Designing a minibinder against a toxin-activating lysine-acyltransferase

How do you grip a mostly helical surface where exposed hydrophobic side chains lie among tiny alanines, glycines and serines, with charged residues at the edges? That is the problem posed by this site on the toxin-activating lysine-acyltransferase of Enterobacteriaceae. All structures and binding effects here are inferred by computation, not observed.

Target sequence: MSIQYWRKKDEQKAMQLGAISSVIARHPVYGHYPANWLGAWIFNALEHQQAYVHFRSGLPVGFMTWAFLQEETLARLIYSDYVLHWSEWSEGDYLWLVDFCMLEALPEPELIELLSTVFAGYRTVYWCSRQAASQTIYRLHIDRRRLATIDSKRFVELLGQPTHESAS

Starting binder, 85 residues: MSFSFFSAFSYAGYSEEFYRVAYELLMEILEEAKKKGYTLREFPKFLLEKVEELKNNSNDEYKELYAKMVKGLKEFLKELKEMDS

Predicted structure:
């Protein structure tokens, strides 16, 4: 067997998969997901190079994955159990935070700093969180470091408009 | 704490073909784990069992890869057990 040159892209994928898997195994919610969840949600993000591992003191303590979604795909994700196909991860203009998993919650200023650093050069990142009665969409304006919330129904109504960002 | 679970995959001395084979093997074992109803917390132990079988029953060119995966998984499971105690 000869040693061959390994590409840096594949080394990063392997390291990220290992780190993400270790975070998931420790996480009280993600650890209970079925094993096929990893193939459905993490592998495609890694293949698109749309994943980030958060480290503290040299140890993986969290991760995030994101997609660039078309309006219709994003609406489907908001309203259903839809699983993204590989091609959908980078098809549109909406930067959507697909998974955000931290072993310990980040204070809001730290969260804003992290997202603004990871997504430097983009205008806006979106994600959702759940509450008992409703689903809230978060919107972070990267350059302004301004976090806002939008009701999910209102957000879906806005998806069809030429500009989905507020003018200011 | 270390993220040694897949640390064997980050070793730069292996070819692209070996990493592709390792990914394909992982996908097969994930599918089997899905059929058995395992969770992602349970998966590393199942993965260790499967890869250890391959290590013990193989004399092919991938035996070294299996051995590194077994070592990394054993270290990870020890760390995980200590966290839960």
């Amino acid at each position: 067997m000869s040693i061959q040159y390994w590409r840096k892209k594949d080394e990063q994928k392997a390291m990220q998969l290992g780190a993400i898997s270790s975070v998931i195994a420790r996480h009280p919610v993600y650890g209970h997901y079925p094993a096929n969840w990893l193939g459905a949600w993490i592998f495609n993000a890694l293949e698109h190079q749309q994943a980030y591992v958060h480290f503290r003191s040299g140890l993986p303590v969290g991760f995030m994955t994101w997609a660039f979604l078309q309006e219709e795909t994003l609406a489907r994700l908001i309203y259903s159990d839809y699983v993204l196909h590989w091609s959908e991860w980078s098809e549109g203009d909406y930067l959507w935070l697909v998974d955000f998993c931290m072993l310990e919650a980040l204070p809001e200023p730290e969260l804003i700093e992290l997202l603004s650093t990871v997504f430097a050069g983009y205008r806006t990142v979106y994600w959702c969180s759940r509450q008992a009665a409703s689903q809230t969409i978060y919107r972070l304006h990267i350059d302004r470091r301004r976090l806002a919330t939008i009701d999910s129904k209102r957000f879906v109504e806005l998806l069809g408009q030429p500009t989905h960002e507020s003018a200011s | 704490m270390s993220f040694s679970f897949f640390s064997a995959f980050s070793y730069a001395g292996y070819s692209e073909e070996f990493y592709r084979v390792a990914y394909e093997l992982l996908m097969e074992i994930l599918e089997e784990a899905k059929k058995k109803g395992y969770t992602l917390r349970e998966f590393p132990k199942f993965l260790l069992e499967k890869v250890e079988e391959l290590k013990n029953n193989s004399n092919d060119e991938y035996k070294e890869l299996y051995a590194k995966m077994v070592k990394g998984l054993k270290e990870f499971l020890k760390e995980l057990k200590e966290m839960d105690s």

Mutations always refer to the binder. Each variant is made from, and compared with, the template, meaning the best design so far.

1. L40I. L40, in helix 2, nestles among target I24, Y33, A35, W37 and L38, and its backbone hydrogen-bonds to target G31 and Y33. Predicted binding is reduced. The variant has no reliable pose, so the contacts cannot tell us why.

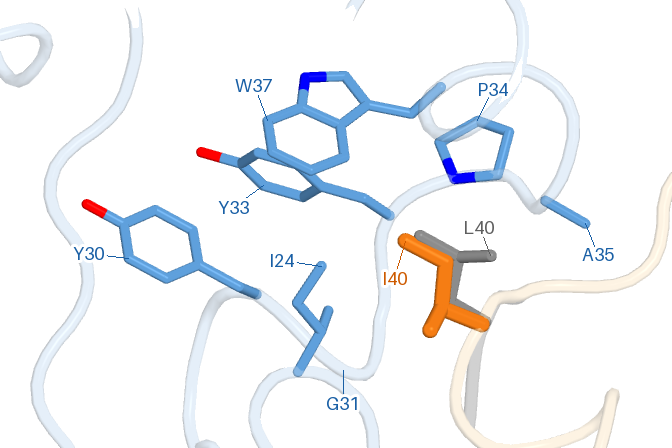
L40I near target I24, Y33, A35 and W37, with the old side chain gray, the new one orange and target residues blue. Dashes in these pictures mark polar contacts in a single prediction; the text follows the consensus of the predictions, so the two can differ.

2. L26F. L26, in helix 1, rests against target F43. The mutation is predicted to strengthen binding greatly, and this becomes the template. F26 contacts target L17, S21 and L38 instead, while binder Y23 gains target W6 and K13. The larger, flat ring probably fills a hydrophobic space that leucine leaves partly empty.

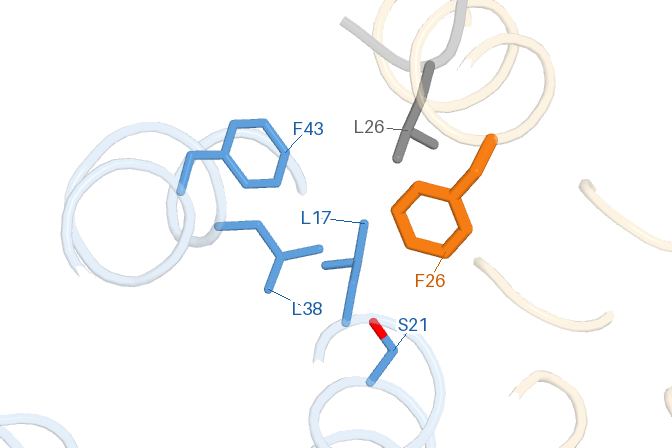
L26F among target L17, S21, L38 and F43.

3. M1K + R20D + P44L. The N-terminal M1 grazes target G58, R20 in helix 1 lies against target W6, and P44 in helix 2 meets target A25. Predicted affinity is lower. K1 finds no lasting partner, L44 only brushes the target, and D20 sits beside target D10. Repulsion between those aspartates is plausible, though not tested separately.

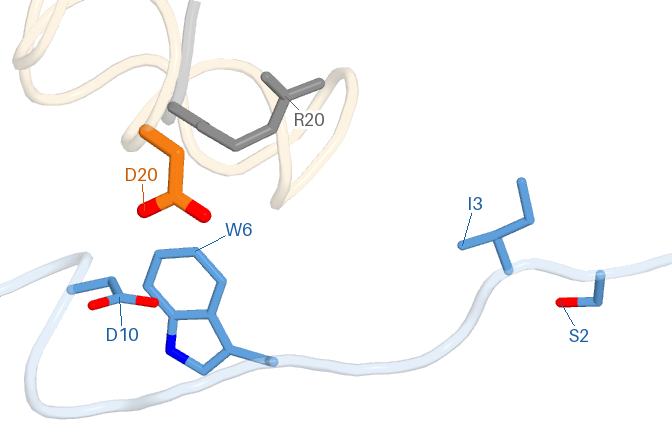
R20D near target W6 and D10.

4. E16A + Y23K + M27Y. All three are in helix 1: E16 touches target W6, Y23 covers target W6, K13, A14 and L17, and M27 meets target F43. Together they are predicted to weaken binding sharply. A16 makes little contact, Y27 reaches target G39 and F43, and K23 touches F43 and forms a salt bridge with target E47. The new ion pair may be poor compensation for the tyrosine's broad coverage, but any of the three could contribute.

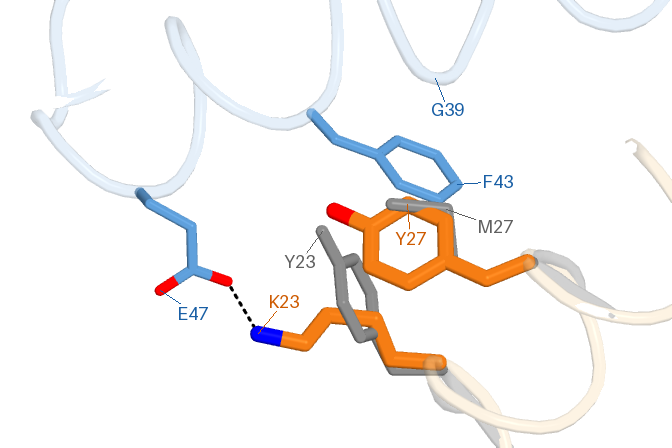
Y23K and M27Y near target G39, F43 and E47, with the old binder laid onto the new pose.

5. F5L + F26M + R41K. F5, in the N-terminal loop, lies over target S21 and S22, and F26 spans target L17, S21 and L38. R41, in helix 2, contacts target G31 and hydrogen-bonds to the backbone of target A25. Predicted binding is reduced. L5 keeps both serines, but M26 retains only L17, and K41 loses the bond to A25. Poorer filling and lysine's shorter reach are both possible causes.

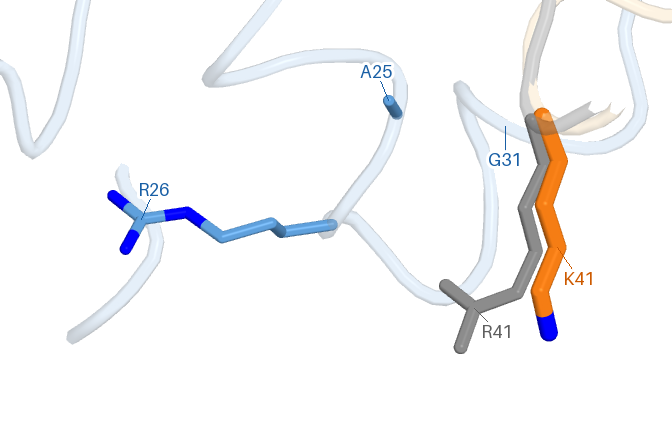
R41K beside target A25, R26 and G31.

6. M83L. M83, near the end of helix 3, leans on target R26. Predicted binding is essentially unchanged, and the template stays. Leucine makes the same contact, suggesting that either medium-sized nonpolar side chain serves here.

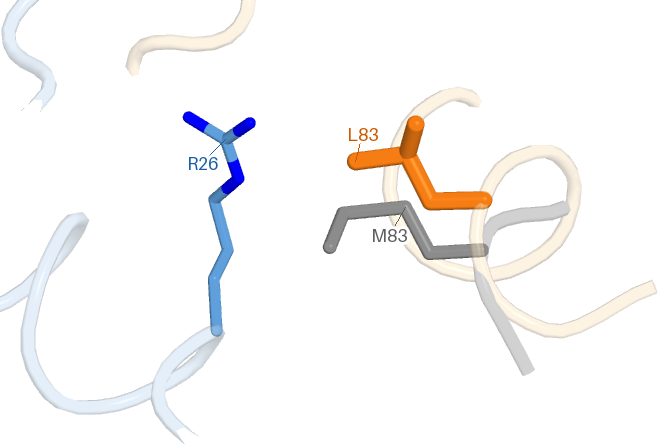
M83L next to target R26.

7. S10P + K34A + L40I. S10, in the N-terminal loop, skims target M15, and K34 in helix 1 touches target A35 and N36. L40 occupies the cluster around target I24, Y33 and W37. This combination is predicted to boost binding and becomes the template. P10 still only skims M15, A34 keeps N36, and I40 keeps most of its neighbors but loses target A35 and the backbone bond to G31. These contacts do not explain the gain. Proline might stiffen the loop and alanine stabilize the helix, but neither is tested alone. Since L40I lowers predicted binding in variant 1, its effect may depend on context, or the other mutations may outweigh it.

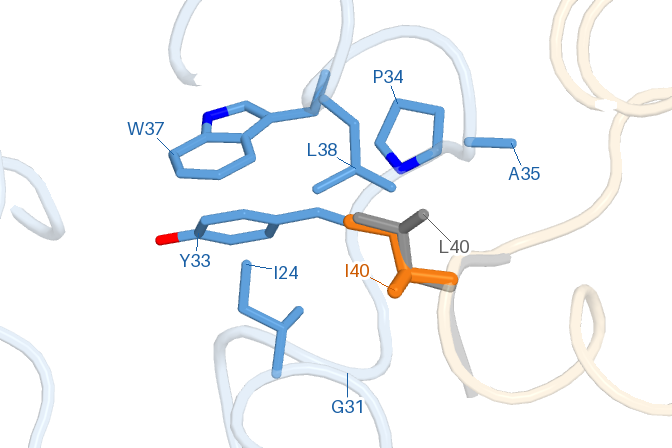
L40I amid target I24, Y33, W37 and L38.

8. I40V + F76T + M83W. I40 contacts target I24, Y33, W37 and L38. In helix 3, F76 covers target S22, A25 and R26, and M83 also meets R26. Predicted affinity is much lower. V40 picks up target A25 and G31 but no longer packs against Y33 or W37, T76 has no persistent contact, and W83 stays on R26. Shrinking two hydrophobic side chains at once probably costs too much buried surface.

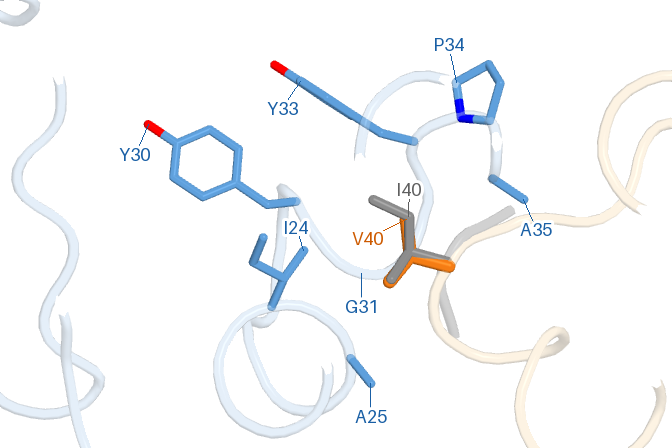
I40V near target I24, A25, G31 and Y33.

9. S4A + S7E + Y19I. In the N-terminal loop, S4 brushes target G18, A19 and S22, while S7 has no regular partner. Y19, in helix 1, lies across target D10, E11 and A14. The set is predicted to diminish binding. Neither A4 nor E7 holds a contact, and I19 touches target W6 and E11, giving up D10 and A14. The lost ring is a reasonable suspect, though this variant cannot isolate it.

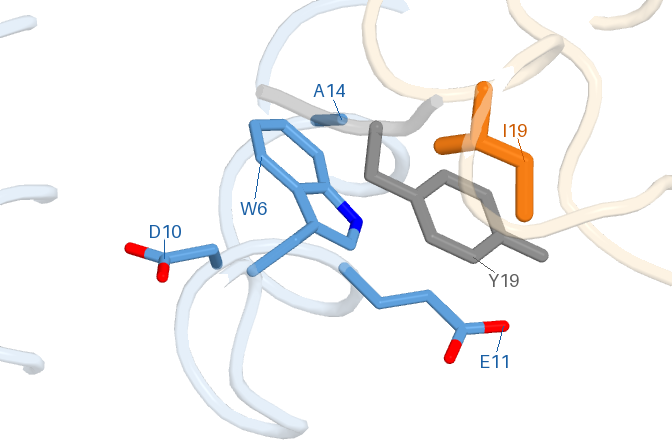
Y19I near target W6, D10, E11 and A14.

10. S4A + F76L + M83L. S4 is only lightly engaged, F76 spans target S22, A25 and R26, and M83 adjoins R26. Predicted binding is reduced. A4 drops out of contact, L83 keeps R26, and L76 reaches only S22. M83L is neutral on the earlier template, so suspicion falls mainly on the smaller side chain at 76.

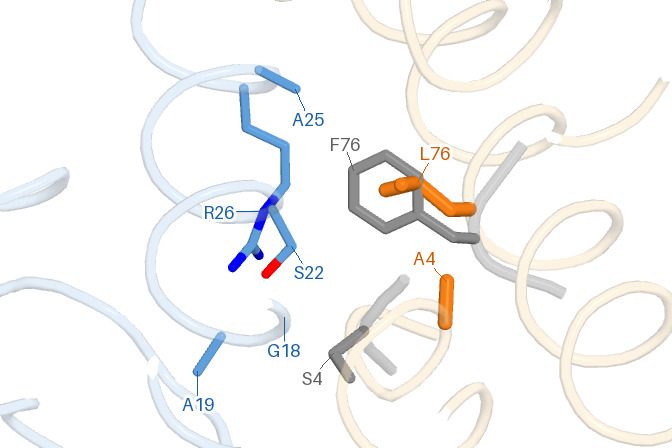
F76L and S4A near target G18, A19, S22, A25 and R26.

11. S4A + E16S + P44W. S4 skims the target helix, and P44 just reaches target A25. E16 now lies against target K8 and D10 and hydrogen-bonds to the D10 backbone, despite the nearby negative charges of target D10 and E11. Predicted affinity is lower. A4 loses touch, and S16 swaps the glutamate's contacts for a hydrogen bond to E11. W44 covers target S21, S22 and A25 and bonds to the S21 backbone. These new interactions apparently fail to repay what is disturbed.

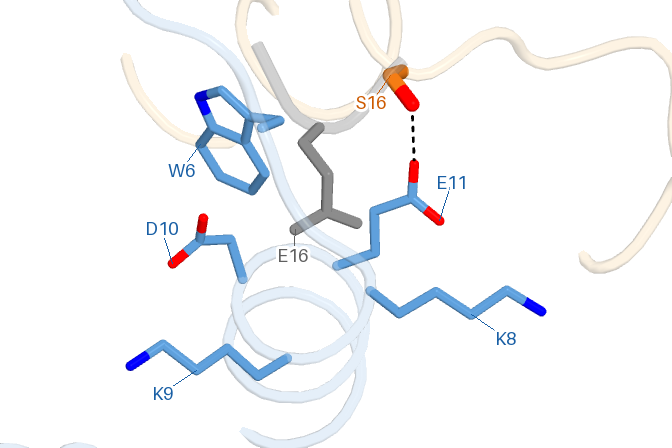
E16S beside target K8, D10 and E11.

12. P44W. Here the proline, with its glancing contact to target A25, is replaced alone. Predicted binding is greatly reduced. W44 again covers target S21, S22 and A25 and makes its hydrogen bond, but binder F5 loses target S22, F9 loses target M15, and Y23 loses target L46. The bulky indole may crowd a surface that F5 already uses, and proline may also help shape helix 2. More contact at one residue need not mean a better interface.

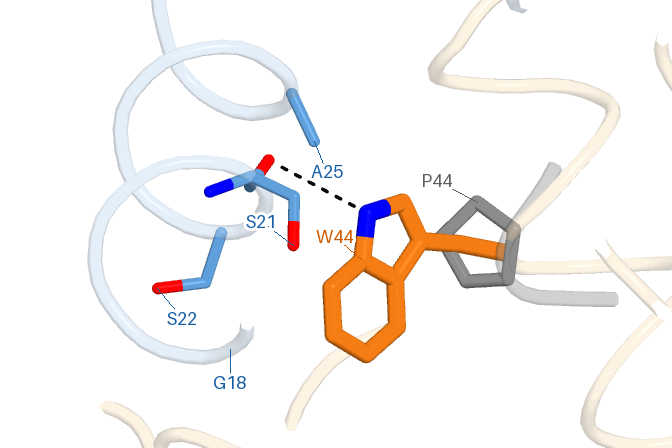
P44W over target S21, S22 and A25.

13. S4A + Y19I + P44W. S4 and P44 touch the target lightly, whereas Y19 spans target D10, E11 and A14. The trio is predicted to weaken binding. The pose shifts, with A4 out of contact, I19 against target E11 and M15, and W44 in its previous patch. The penalty is milder than for P44W alone, so the effects do not appear to add simply.

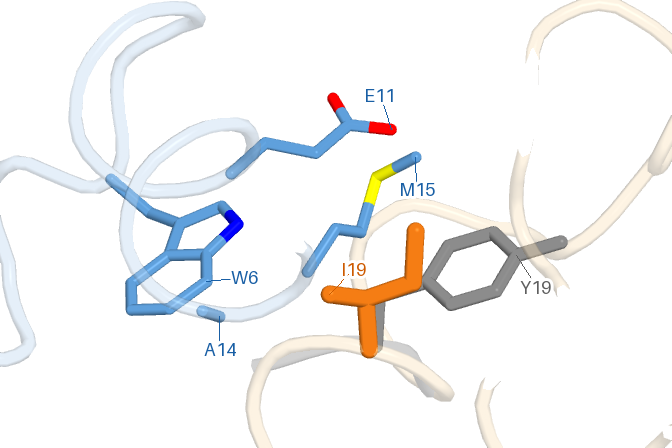
Y19I near target W6, E11, A14 and M15, with the old binder laid onto the new pose.

14. E16S. E16 contacts target K8 and D10, bonding to the D10 backbone while close to two acidic side chains. Predicted affinity is lower. Serine removes the like-charge pairing and hydrogen-bonds to target E11, but loses K8 and D10. Glutamate's reach and backbone bond seem to be worth more than the repulsion costs.

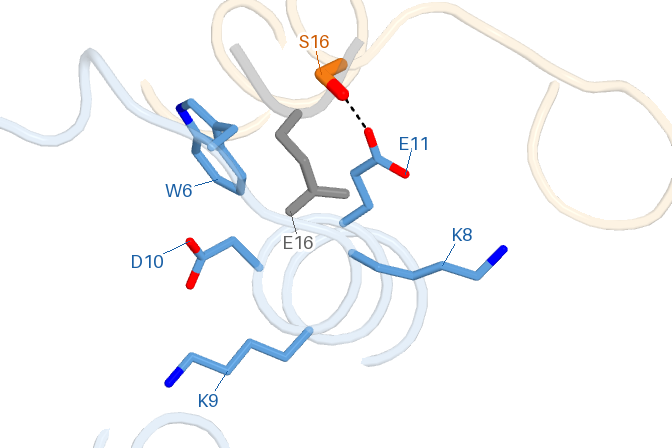
E16S near target K8, D10 and E11.

15. F76L. F76 lies over target S22, A25 and R26. The substitution is predicted to diminish binding. L76 keeps S22 and R26 but misses A25, and a new salt bridge between binder E79 and target R26 does not make up the difference. A flat ring probably covers this shallow surface better, consistent with variants 8 and 10.

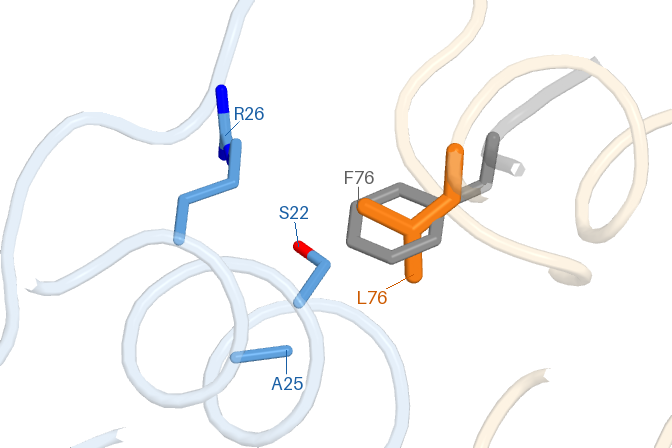
F76L against target S22, A25 and R26.

16. E16H + M27F + L80W. E16 engages target K8 and D10, M27 meets target F43, and L80 in helix 3 touches target R26. Predicted binding is reduced. H16 contacts target R7 instead, F27 adds target L17 and G39, and W80 adds target A25. Meanwhile, binder L30 loses F43 and F76 loses A25. The larger rings may displace their neighbors, though losing E16 could also explain the result.

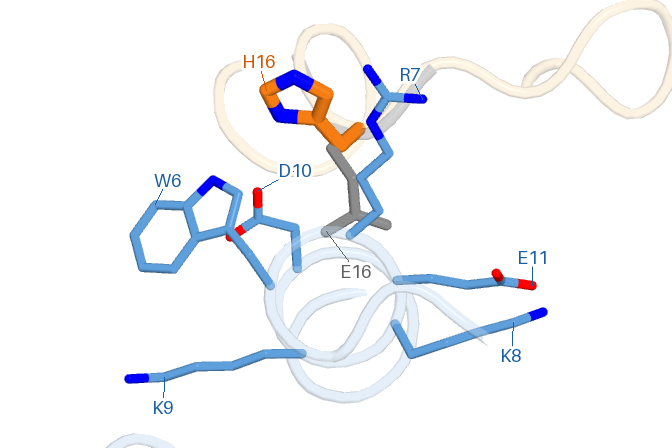
E16H near target R7, K8, D10 and E11.

17. Y19I. Y19 stretches across target D10, E11 and A14. On its own, this mutation is predicted to weaken binding. I19 retains only E11, and binder F5, F9 and Y23 each lose a contact, although E16 and Y23 gain others. As variants 9 and 13 also suggest, a short, branched hydrocarbon seems less suited to this polar edge than a long ring with a hydroxyl.

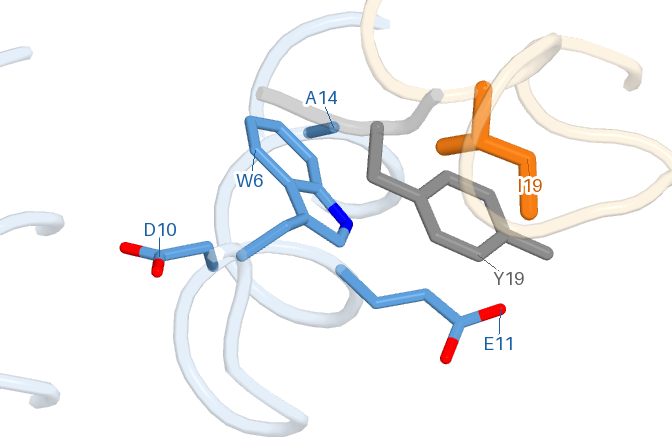
Y19I beside target W6, D10, E11 and A14.

The best design overall is variant 7, carrying S10P + L26F + K34A + L40I. Its modelled interface is confident, and its predicted affinity is much higher than that of the starting binder.

Final sequence: MSFSFFSAFPYAGYSEEFYRVAYELFMEILEEAAKKGYTIREFPKFLLEKVEELKNNSNDEYKELYAKMVKGLKEFLKELKEMDS

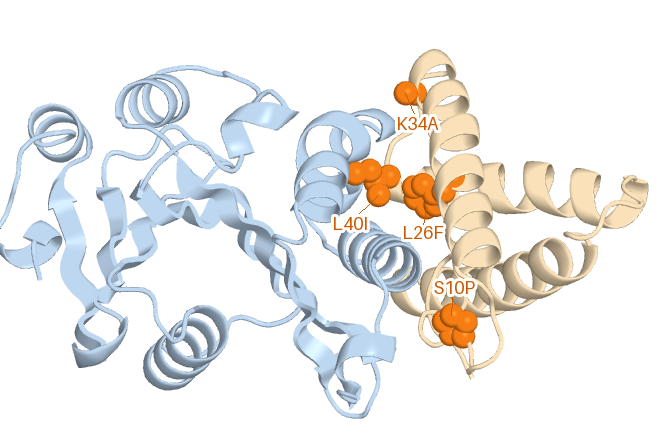
The final complex, with the target pale blue, the binder pale orange and side chains that differ from the start as orange spheres.

So what does this target want? The predictions most clearly favor phenylalanine at binder position 26, against target L17, S21 and L38. They also favor F76 across target S22, A25 and R26, Y19 along the acidic edge, and E16 reaching target K8 and the D10 backbone.

Evidence is less direct for Y23 over target L17, for R41 bonding to the target backbone, and for leucine or isoleucine at 40 among target I24, Y33, W37 and L38. Binder F5, M27 and L30 add hydrophobic coverage in the model. P10 and A34 are supported only together with I40, while position 83 appears to accept methionine or leucine.

The predictions argue against shrinking the interface aromatics, replacing P44 with tryptophan, or trading E16 for serine to remove a like-charge pair. More tentatively, they disfavor an acid at binder position 20 beside target D10, and bulkier residues that gain contacts at their neighbors' expense.